# Side chain by side chain: a minibinder for a bacterial rRNA nuclease

Near the end of a helix in the putative pre-16S rRNA nuclease of bacteria, a glutamate offers a binder both a negative side chain and an accessible backbone. The site around it mixes further charges with nonpolar patches.

The target sequence: MGHRGQDRGSGERSGRGGREPGGAASGGRPGPALGLDLGEARIGVAISDDARRVAVPLGTIRAGAPGDLRAVAELVAERGVTLVVVGHPVSMSGAAGEAARRAERFAEALRAVLDVPVVLRDERLSTAEAERALRRAGADARARRRSQDASSAAVILQAHLDATRGG

The starting binder, 64 residues long: SIEEDLKRVKEIRDDYIEKFRKLLEEFGGDRDDPDFIKRDKKITEKFEKEFDEALIKYLKRKAQ

The two are predicted to dock like this:
Amino acid sequence: MGHRGQDRGSGERSGRGGREPGGAASGGRPGPALGLDLGEARIGVAISDDARRVAVPLGTIRAGAPGDLRAVAELVAERGVTLVVVGHPVSMSGAAGEAARRAERFAEALRAVLDVPVVLRDERLSTAEAERALRRAGADARARRRSQDASSAAVILQAHLDATRGG
Amino acid sequence: SIEEDLKRVKEIRDDYIEKFRKLLEEFGGDRDDPDFIKRDKKITEKFEKEFDEALIKYLKRKAQ
């Protein structure tokens, strides 16, 4: 009789609010959040647990419309994502360069096609946090260069979760 | 119109969400079932084609 309802318990809006109510031990959880780190060729992707306590790397998506927007929409549907966090690479002076404007346009496009919140997360301290997260994991940075985009997305997402859970 | 194009994108998205949800429910949440995987692939491939076509149309009109 095993109940394999992790995907059912989070983003399943078929029954009008069926995703977040827990059919299992995690009832009342806000649902997973998705973190996105926009690169020129690839977008790093991270996802959180249903309670939004821990962000983990998930992978990468090839950048470029329409495929990148579609791939995010697929993930939101398949993983029951209830929040999308997009990194906002503002310079340390606060000026928005081309990368920041690109993130803003991407978030706006996502808001148009998704029904879940899409927020921009200031990345000014994210590089230091990404390095700390990688060192904490004990990983050989050389062996995981390919996953660096996903790890950066996880740092961005984790910072957002920490800031919004309790300050 | 831009609103009609966006509405079409959202309709394709909502149809995919519903089909995925129903399929997963049919298999009791077992994403590892080989028949689920095969049928999910077909649903996803159809979604990808239709969504991309609708999204390109919307984005082109919005850029005008």
């Amino acid at each position: 009789m095993g109940h394999r309802g992790q995907d059912r318990g989070s983003g399943e809006r078929s029954g009008r609010g069926g995703r977040e109510p827990g059919g299992a031990a995690s009832g009342g959880r806000p649902g997973p959040a998705l973190g996105l780190d926009l690169g020129e060729a690839r977008i790093g992707v991270a996802i959180s647990d249903d309670a939004r306590r821990v962000a983990v790397p998930l992978g990468t998506i090839r950048a470029g419309a329409p495929g990148d927007l579609r791939a995010v929409a697929e993930l939101v549907a398949e993983r029951g994502v209830t929040l999308v966090v997009v990194g906002h690479p503002v310079s340390m002076s606060g000026a928005a360069g081309e990368a920041a404007r690109r993130a803003e346009r991407f978030a706006e496009a996502l808001r148009a096609v998704l029904d879940v919140p899409v927020v921009l997360r200031d990345e000014r301290l994210s590089t230091a946090e990404a390095e700390r997260a990688l060192r904490r994991a004990g990983a050989d940075a050389r062996a995981r260069r390919r996953s660096q985009d996903a790890s950066s997305a996880a740092v961005i997402l984790q910072a957002h979760l920490d800031a919004t859970r309790g300050g | 119109s831009i609103e009609e194009d966006l509405k079409r994108v959202k309709e394709i998205r909502d149809d995919y969400i519903e089909k995925f949800r129903k399929l997963l429910e049919e298999f009791g949440g077992d994403r590892d079932d080989p028949d689920f995987i095969k049928r999910d692939k077909k649903i996803t491939e159809k979604f990808e084609k239709e969504f991309d076509e609708a999204l390109i149309k919307y984005l082109k009109r919005k850029a005008q």

All structures and outcomes here were predicted by a model, and none was tested at the bench.

The starting binder laid its first helix against the target's Ala112, Val113, Asp115 and the stretch from Glu74 to that glutamate, Glu78. Its second helix ran from Glu78 past Arg70 to Pro66 of the target. Each mutant was built on, and compared with, the best design so far: the incumbent.

## 1. R31E

The predicted effect of R31E was negative. Arg31, in the binder's loop, had hydrogen-bonded to the backbone of target Glu78, despite lying near the target's Arg79. Glutamate might seem a better neighbor for that positive charge, but the mutant could not be placed reliably on the target.

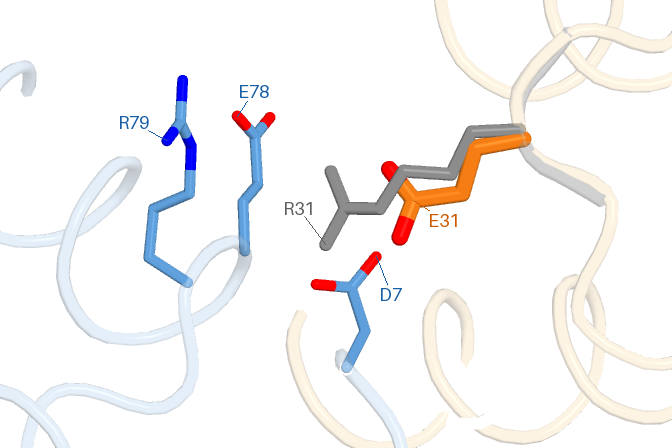
R31E overlaid on the earlier pose, with the old side chain gray, the new one orange, and target Asp7, Glu78 and Arg79 blue. Throughout, dashed lines are the polar contacts of just the one model drawn; the text counts only contacts that most of the models share.

## 2. R31K

R31K was also computed to be unfavorable. Lysine kept the charge, yet the binding arrangement was again uncertain. Together, the two mutants suggested that arginine's guanidinium group, with its several hydrogen-bond donors, mattered beyond charge alone.

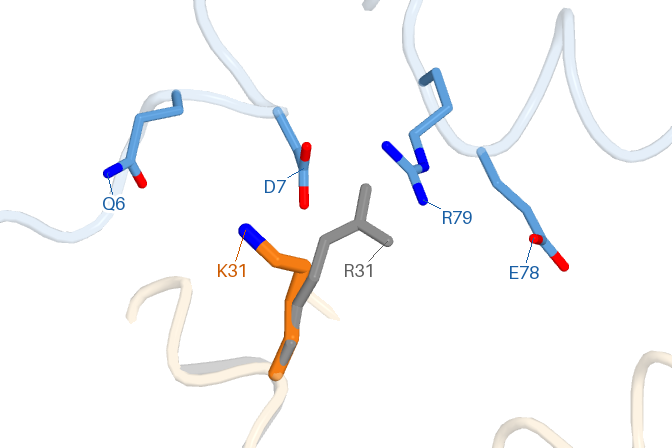
R31K overlaid on the earlier pose, near target Gln6, Asp7, Glu78 and Arg79.

## 3. D40H

D40H had a positive predicted effect and entered the incumbent. On the binder's second helix, Asp40 had held a negative charge close to target Glu78, whereas histidine hydrogen-bonded to it. The pose shifted, and binder Tyr16 came to rest against Glu78 too. Trading repulsion for a hydrogen bond probably explained the gain.

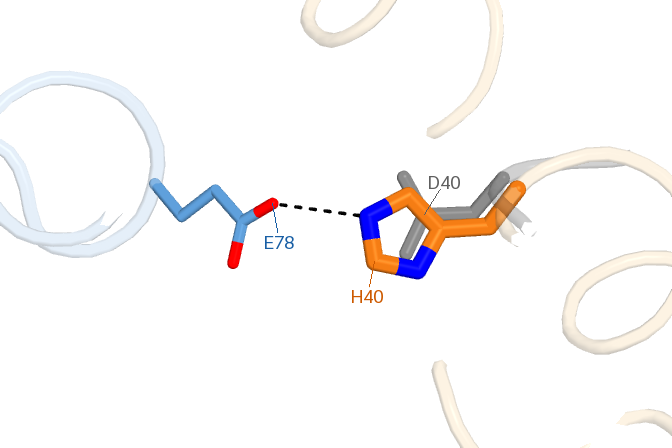
D40H beside target Glu78.

## 4. Y16F

Y16F was computed to be unfavorable. The tyrosine, on the first helix, had leaned on target Ala77 and Glu78 and hydrogen-bonded to the latter. Phenylalanine touched both, plus target Glu74, but the extra packing apparently could not replace the hydroxyl's bond.

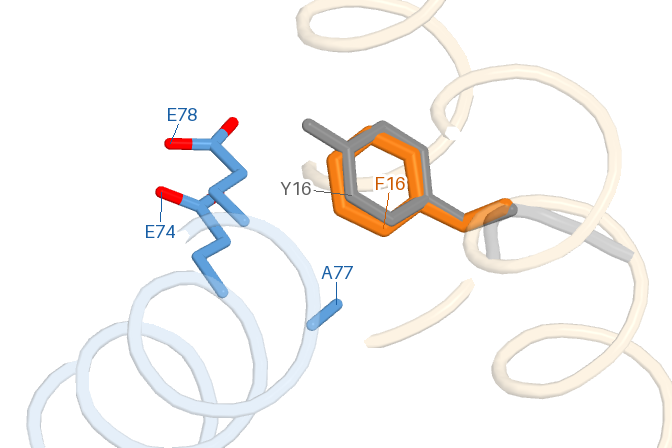
Y16F with target Glu74, Ala77 and Glu78, the old binder overlaid on the new pose.

## 5. F20I

For F20I, the predicted effect was strongly negative. Phe20, a turn further along the binder's first helix, had lain against target Glu78. Isoleucine left no dependable pose, perhaps because a short, branched side chain could not reach as the flat ring had.

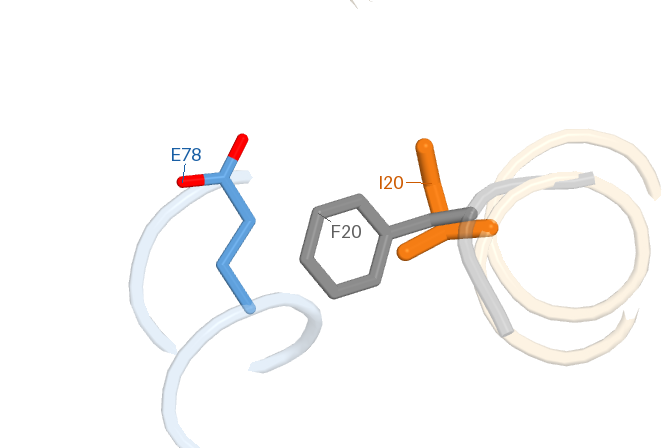
F20I next to target Glu78.

## 6. E48R

E48R was computed to be highly favorable and joined D40H in the incumbent. Glu48, midway along the binder's second helix, had formed a salt bridge with target Arg70 while sitting near target Glu74. Arginine reversed this, bridging to Glu74 and lying against the like-charged Arg70. Each version had one attraction and one repulsion, so Glu74 seemed the more valuable partner, possibly because binder Asp52 already paired with Arg70.

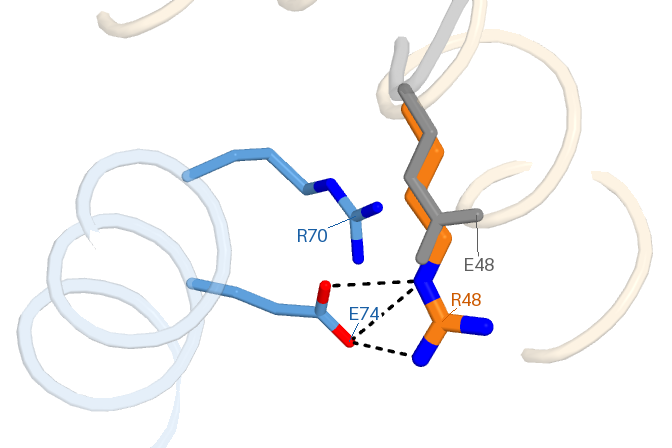
E48R with target Arg70 and Glu74.

## 7. R31E

Repeated on the new incumbent, R31E had a strongly negative predicted effect. The loop's hydrogen bond to the backbone of target Glu78 disappeared, the new glutamate found no lasting partner, and the binder shifted. Arg31 appeared to be one of the binder's anchors.

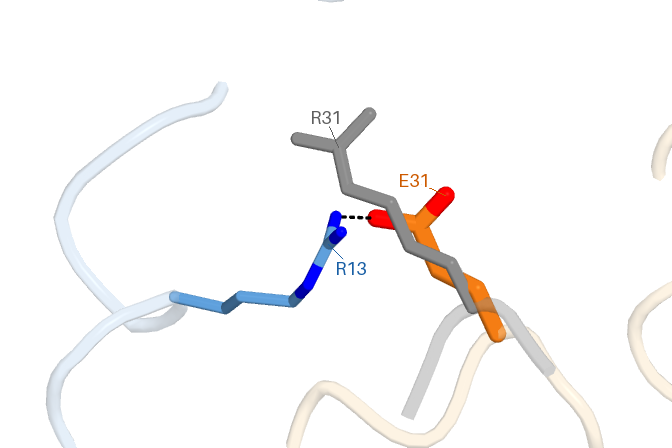
R31E with the target's Arg13, the old binder overlaid on the new pose.

## 8. R48Y

R48Y was computed to be very unfavorable. Tyrosine lay against target Arg70 and Glu74, but offered Glu74 a hydrogen bond in place of a salt bridge. A neutral hydroxyl seemed a poor substitute for the charged pairing, even with the repulsion from Arg70 removed.

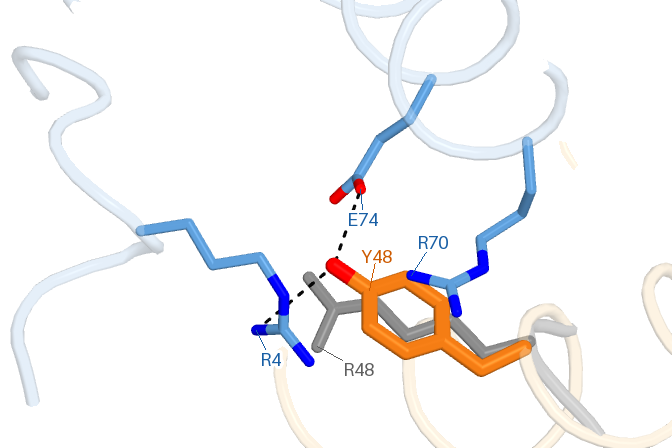
R48Y with target Arg4, Arg70 and Glu74, the old binder overlaid on the new pose.

## 9. L59Y

The predicted effect of L59Y was negative. Leu59, near the end of the binder's second helix, had only grazed target Ala65 and Leu69. Tyrosine settled against Leu69, and binder Phe51 gained contact with target Val113. These added contacts did not explain the decline.

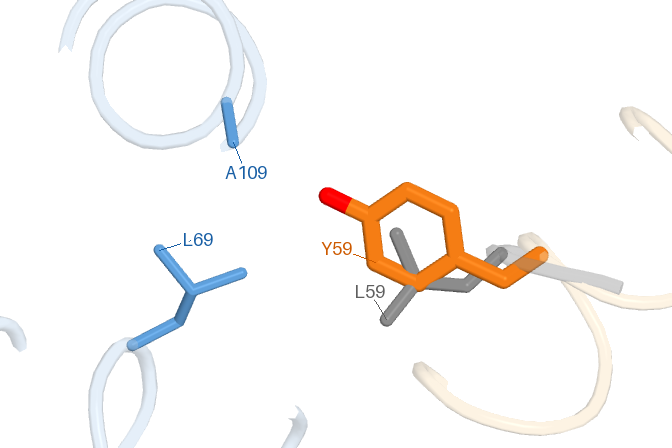
L59Y with target Leu69 and Ala109, the old binder overlaid on the new pose.

## 10. L55A

L55A was computed to be strongly unfavorable. From the second helix, the leucine had covered target Pro66 and Leu69, while alanine merely brushed Pro66. Binder Phe51 picked up contact with Leu69, apparently too little to make up for the lost hydrophobic packing.

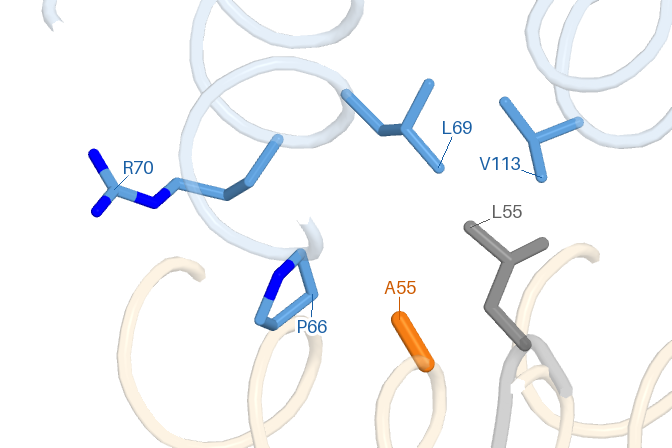
L55A among target Pro66, Leu69, Arg70 and Val113.

## 11. F51D

F51D had a large negative predicted effect. Phe51, in the middle of the binder's second helix, had rested on target Arg70 and Ala73. With aspartate, no trustworthy pose emerged. The position probably needed nonpolar bulk more than a charge opposite to Arg70's.

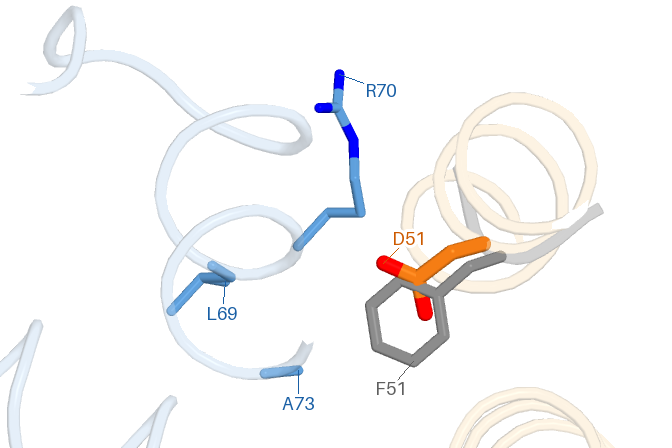
F51D overlaid on the earlier pose, with target Leu69, Arg70 and Ala73.

## 12. F51Q

F51Q, too, was computed to be very unfavorable. Glutamine is neutral and longer than aspartate, yet the binder's placement was again uncertain. Charge alone was therefore unlikely to be the problem, since both mutations removed the ring from target Arg70 and Ala73.

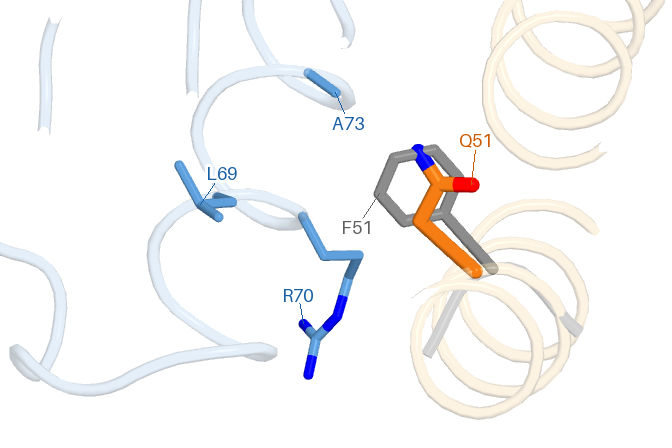
F51Q overlaid on the earlier pose, with target Leu69, Arg70 and Ala73.

## 13. L59V

With L59V, the predicted effect was strongly negative. Valine lost leucine's faint contacts with target Ala65 and Leu69, which hardly accounted for so large a drop. Valine and tyrosine both favor helices less than leucine does, so the binder's own structure may have been involved.

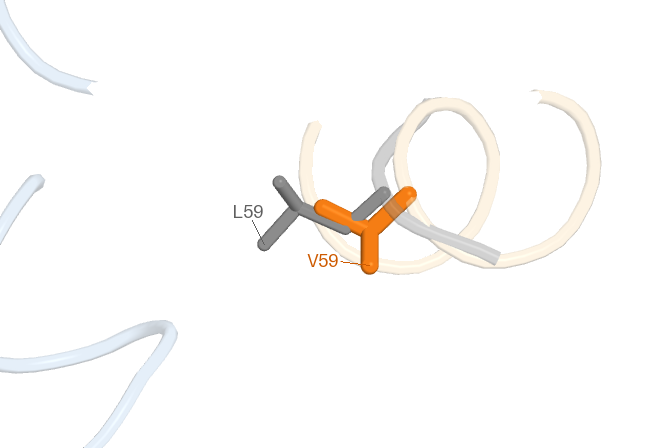
L59V, the old binder overlaid on the new pose, with no target residue near enough to draw.

## 14. F51L

F51L was computed to be highly unfavorable. Leucine kept contact with target Arg70 but lost Ala73, while the binder's Leu55 and Leu59 gained packing against target Arg70 and Leu69, respectively. All three substitutions at binder position 51 pointed to a need for the ring's size and shape.

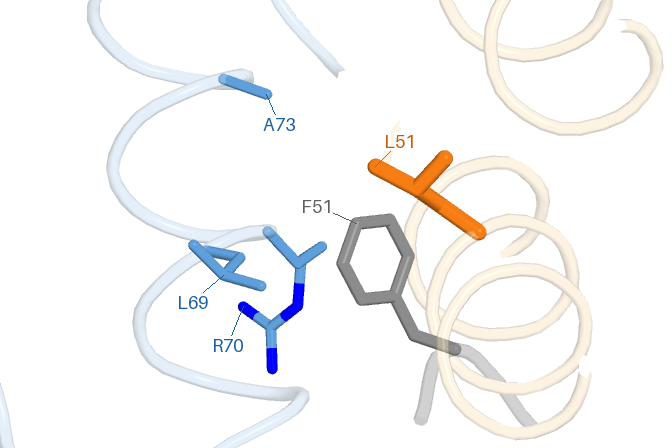
F51L facing target Leu69, Arg70 and Ala73.

## 15. R48K

R48K had a negative predicted effect. Lysine stayed against the like-charged target Arg70 but lost the salt bridge to target Glu74. Of the four residues seen at this position, only arginine made that bridge, plausibly through its longer reach and broader charged tip.

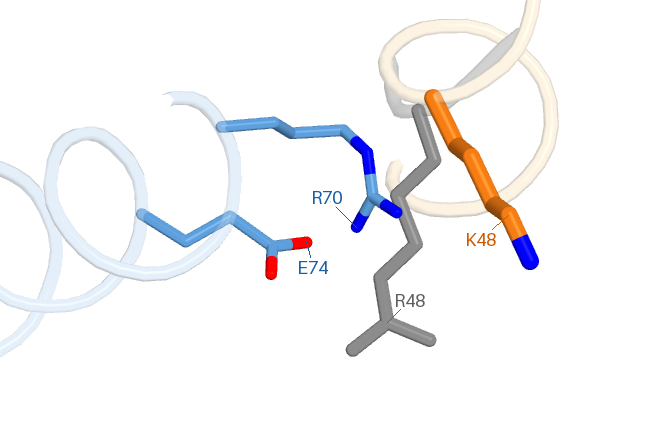
R48K with target Arg70 and Glu74.

## 16. L6V

L6V was computed to be strongly unfavorable. Both side chains touched target Ala112 from early in the first helix. The mutant even gained a salt bridge from binder Lys10 to target Asp115, and packing of binder Leu59 against target Leu69. The contacts left this outcome unexplained, though valine's poorer fit in helices may have contributed.

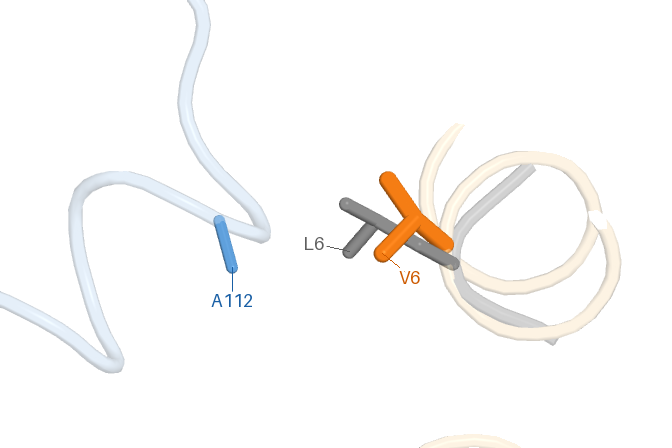
L6V beside target Ala112, the old binder overlaid on the new pose.

## 17. I17K

The predicted effect of I17K was positive, and the mutant became the incumbent. The isoleucine, on the first helix, had touched target Ala77. Lysine kept that contact and added a salt bridge to target Asp115, while binder Arg13 went from bridging with Asp115 to packing against it. Lysine's hydrocarbon stem and charged tip likely suited this boundary between nonpolar and acidic surfaces.

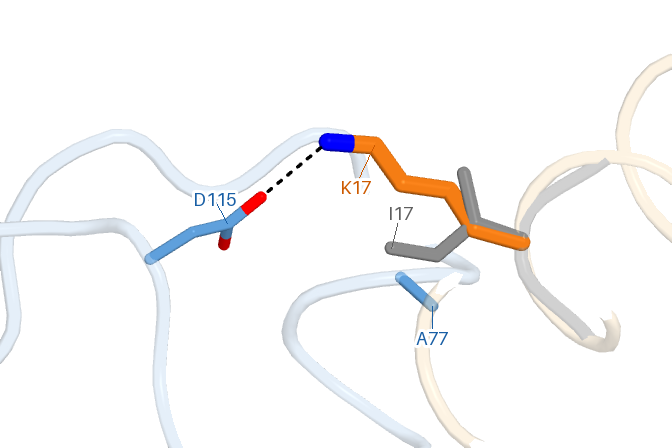
I17K with target Ala77 and Asp115, the old binder overlaid on the new pose.

## What this target wants from a binder

The best design was D40H/E48R/I17K. It was computed to be far more favorable than the start, and its interface was predicted with confidence.

Its sequence: SIEEDLKRVKEIRDDYKEKFRKLLEEFGGDRDDPDFIKRHKKITEKFRKEFDEALIKYLKRKAQ

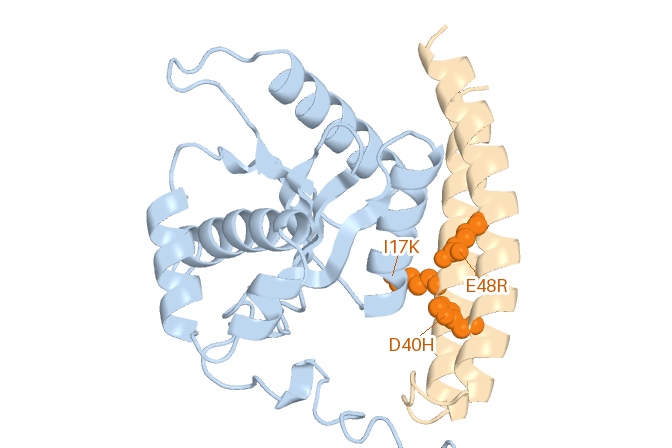
The final complex, with the target pale blue, the binder pale orange and the D40H/E48R/I17K side chains as orange spheres.

Around target Glu78, the predictions favored hydrogen-bond donors and rings: binder Tyr16 and His40 bonding to it, Arg31 holding its backbone, and Phe20 lying against it. For the other charges, they favored binder Arg48 opposite target Glu74 and binder Lys17 opposite target Asp115. Binder Asp52 paired with target Arg70, though it was never varied.

The nonpolar patches were best served by full-sized hydrophobic side chains: binder Phe51 over target Arg70 and Ala73, Leu55 over target Pro66 and Leu69, and Leu6 against target Ala112. Leucine was also preferred at binder position 59, despite its scant contact.

The predictions argued against acids near target Glu78, against shrinking the hydrophobic side chains, and against assuming that similar residues are interchangeable. Lysine for arginine, phenylalanine for tyrosine and valine for leucine were computed to be unfavorable wherever they were tried.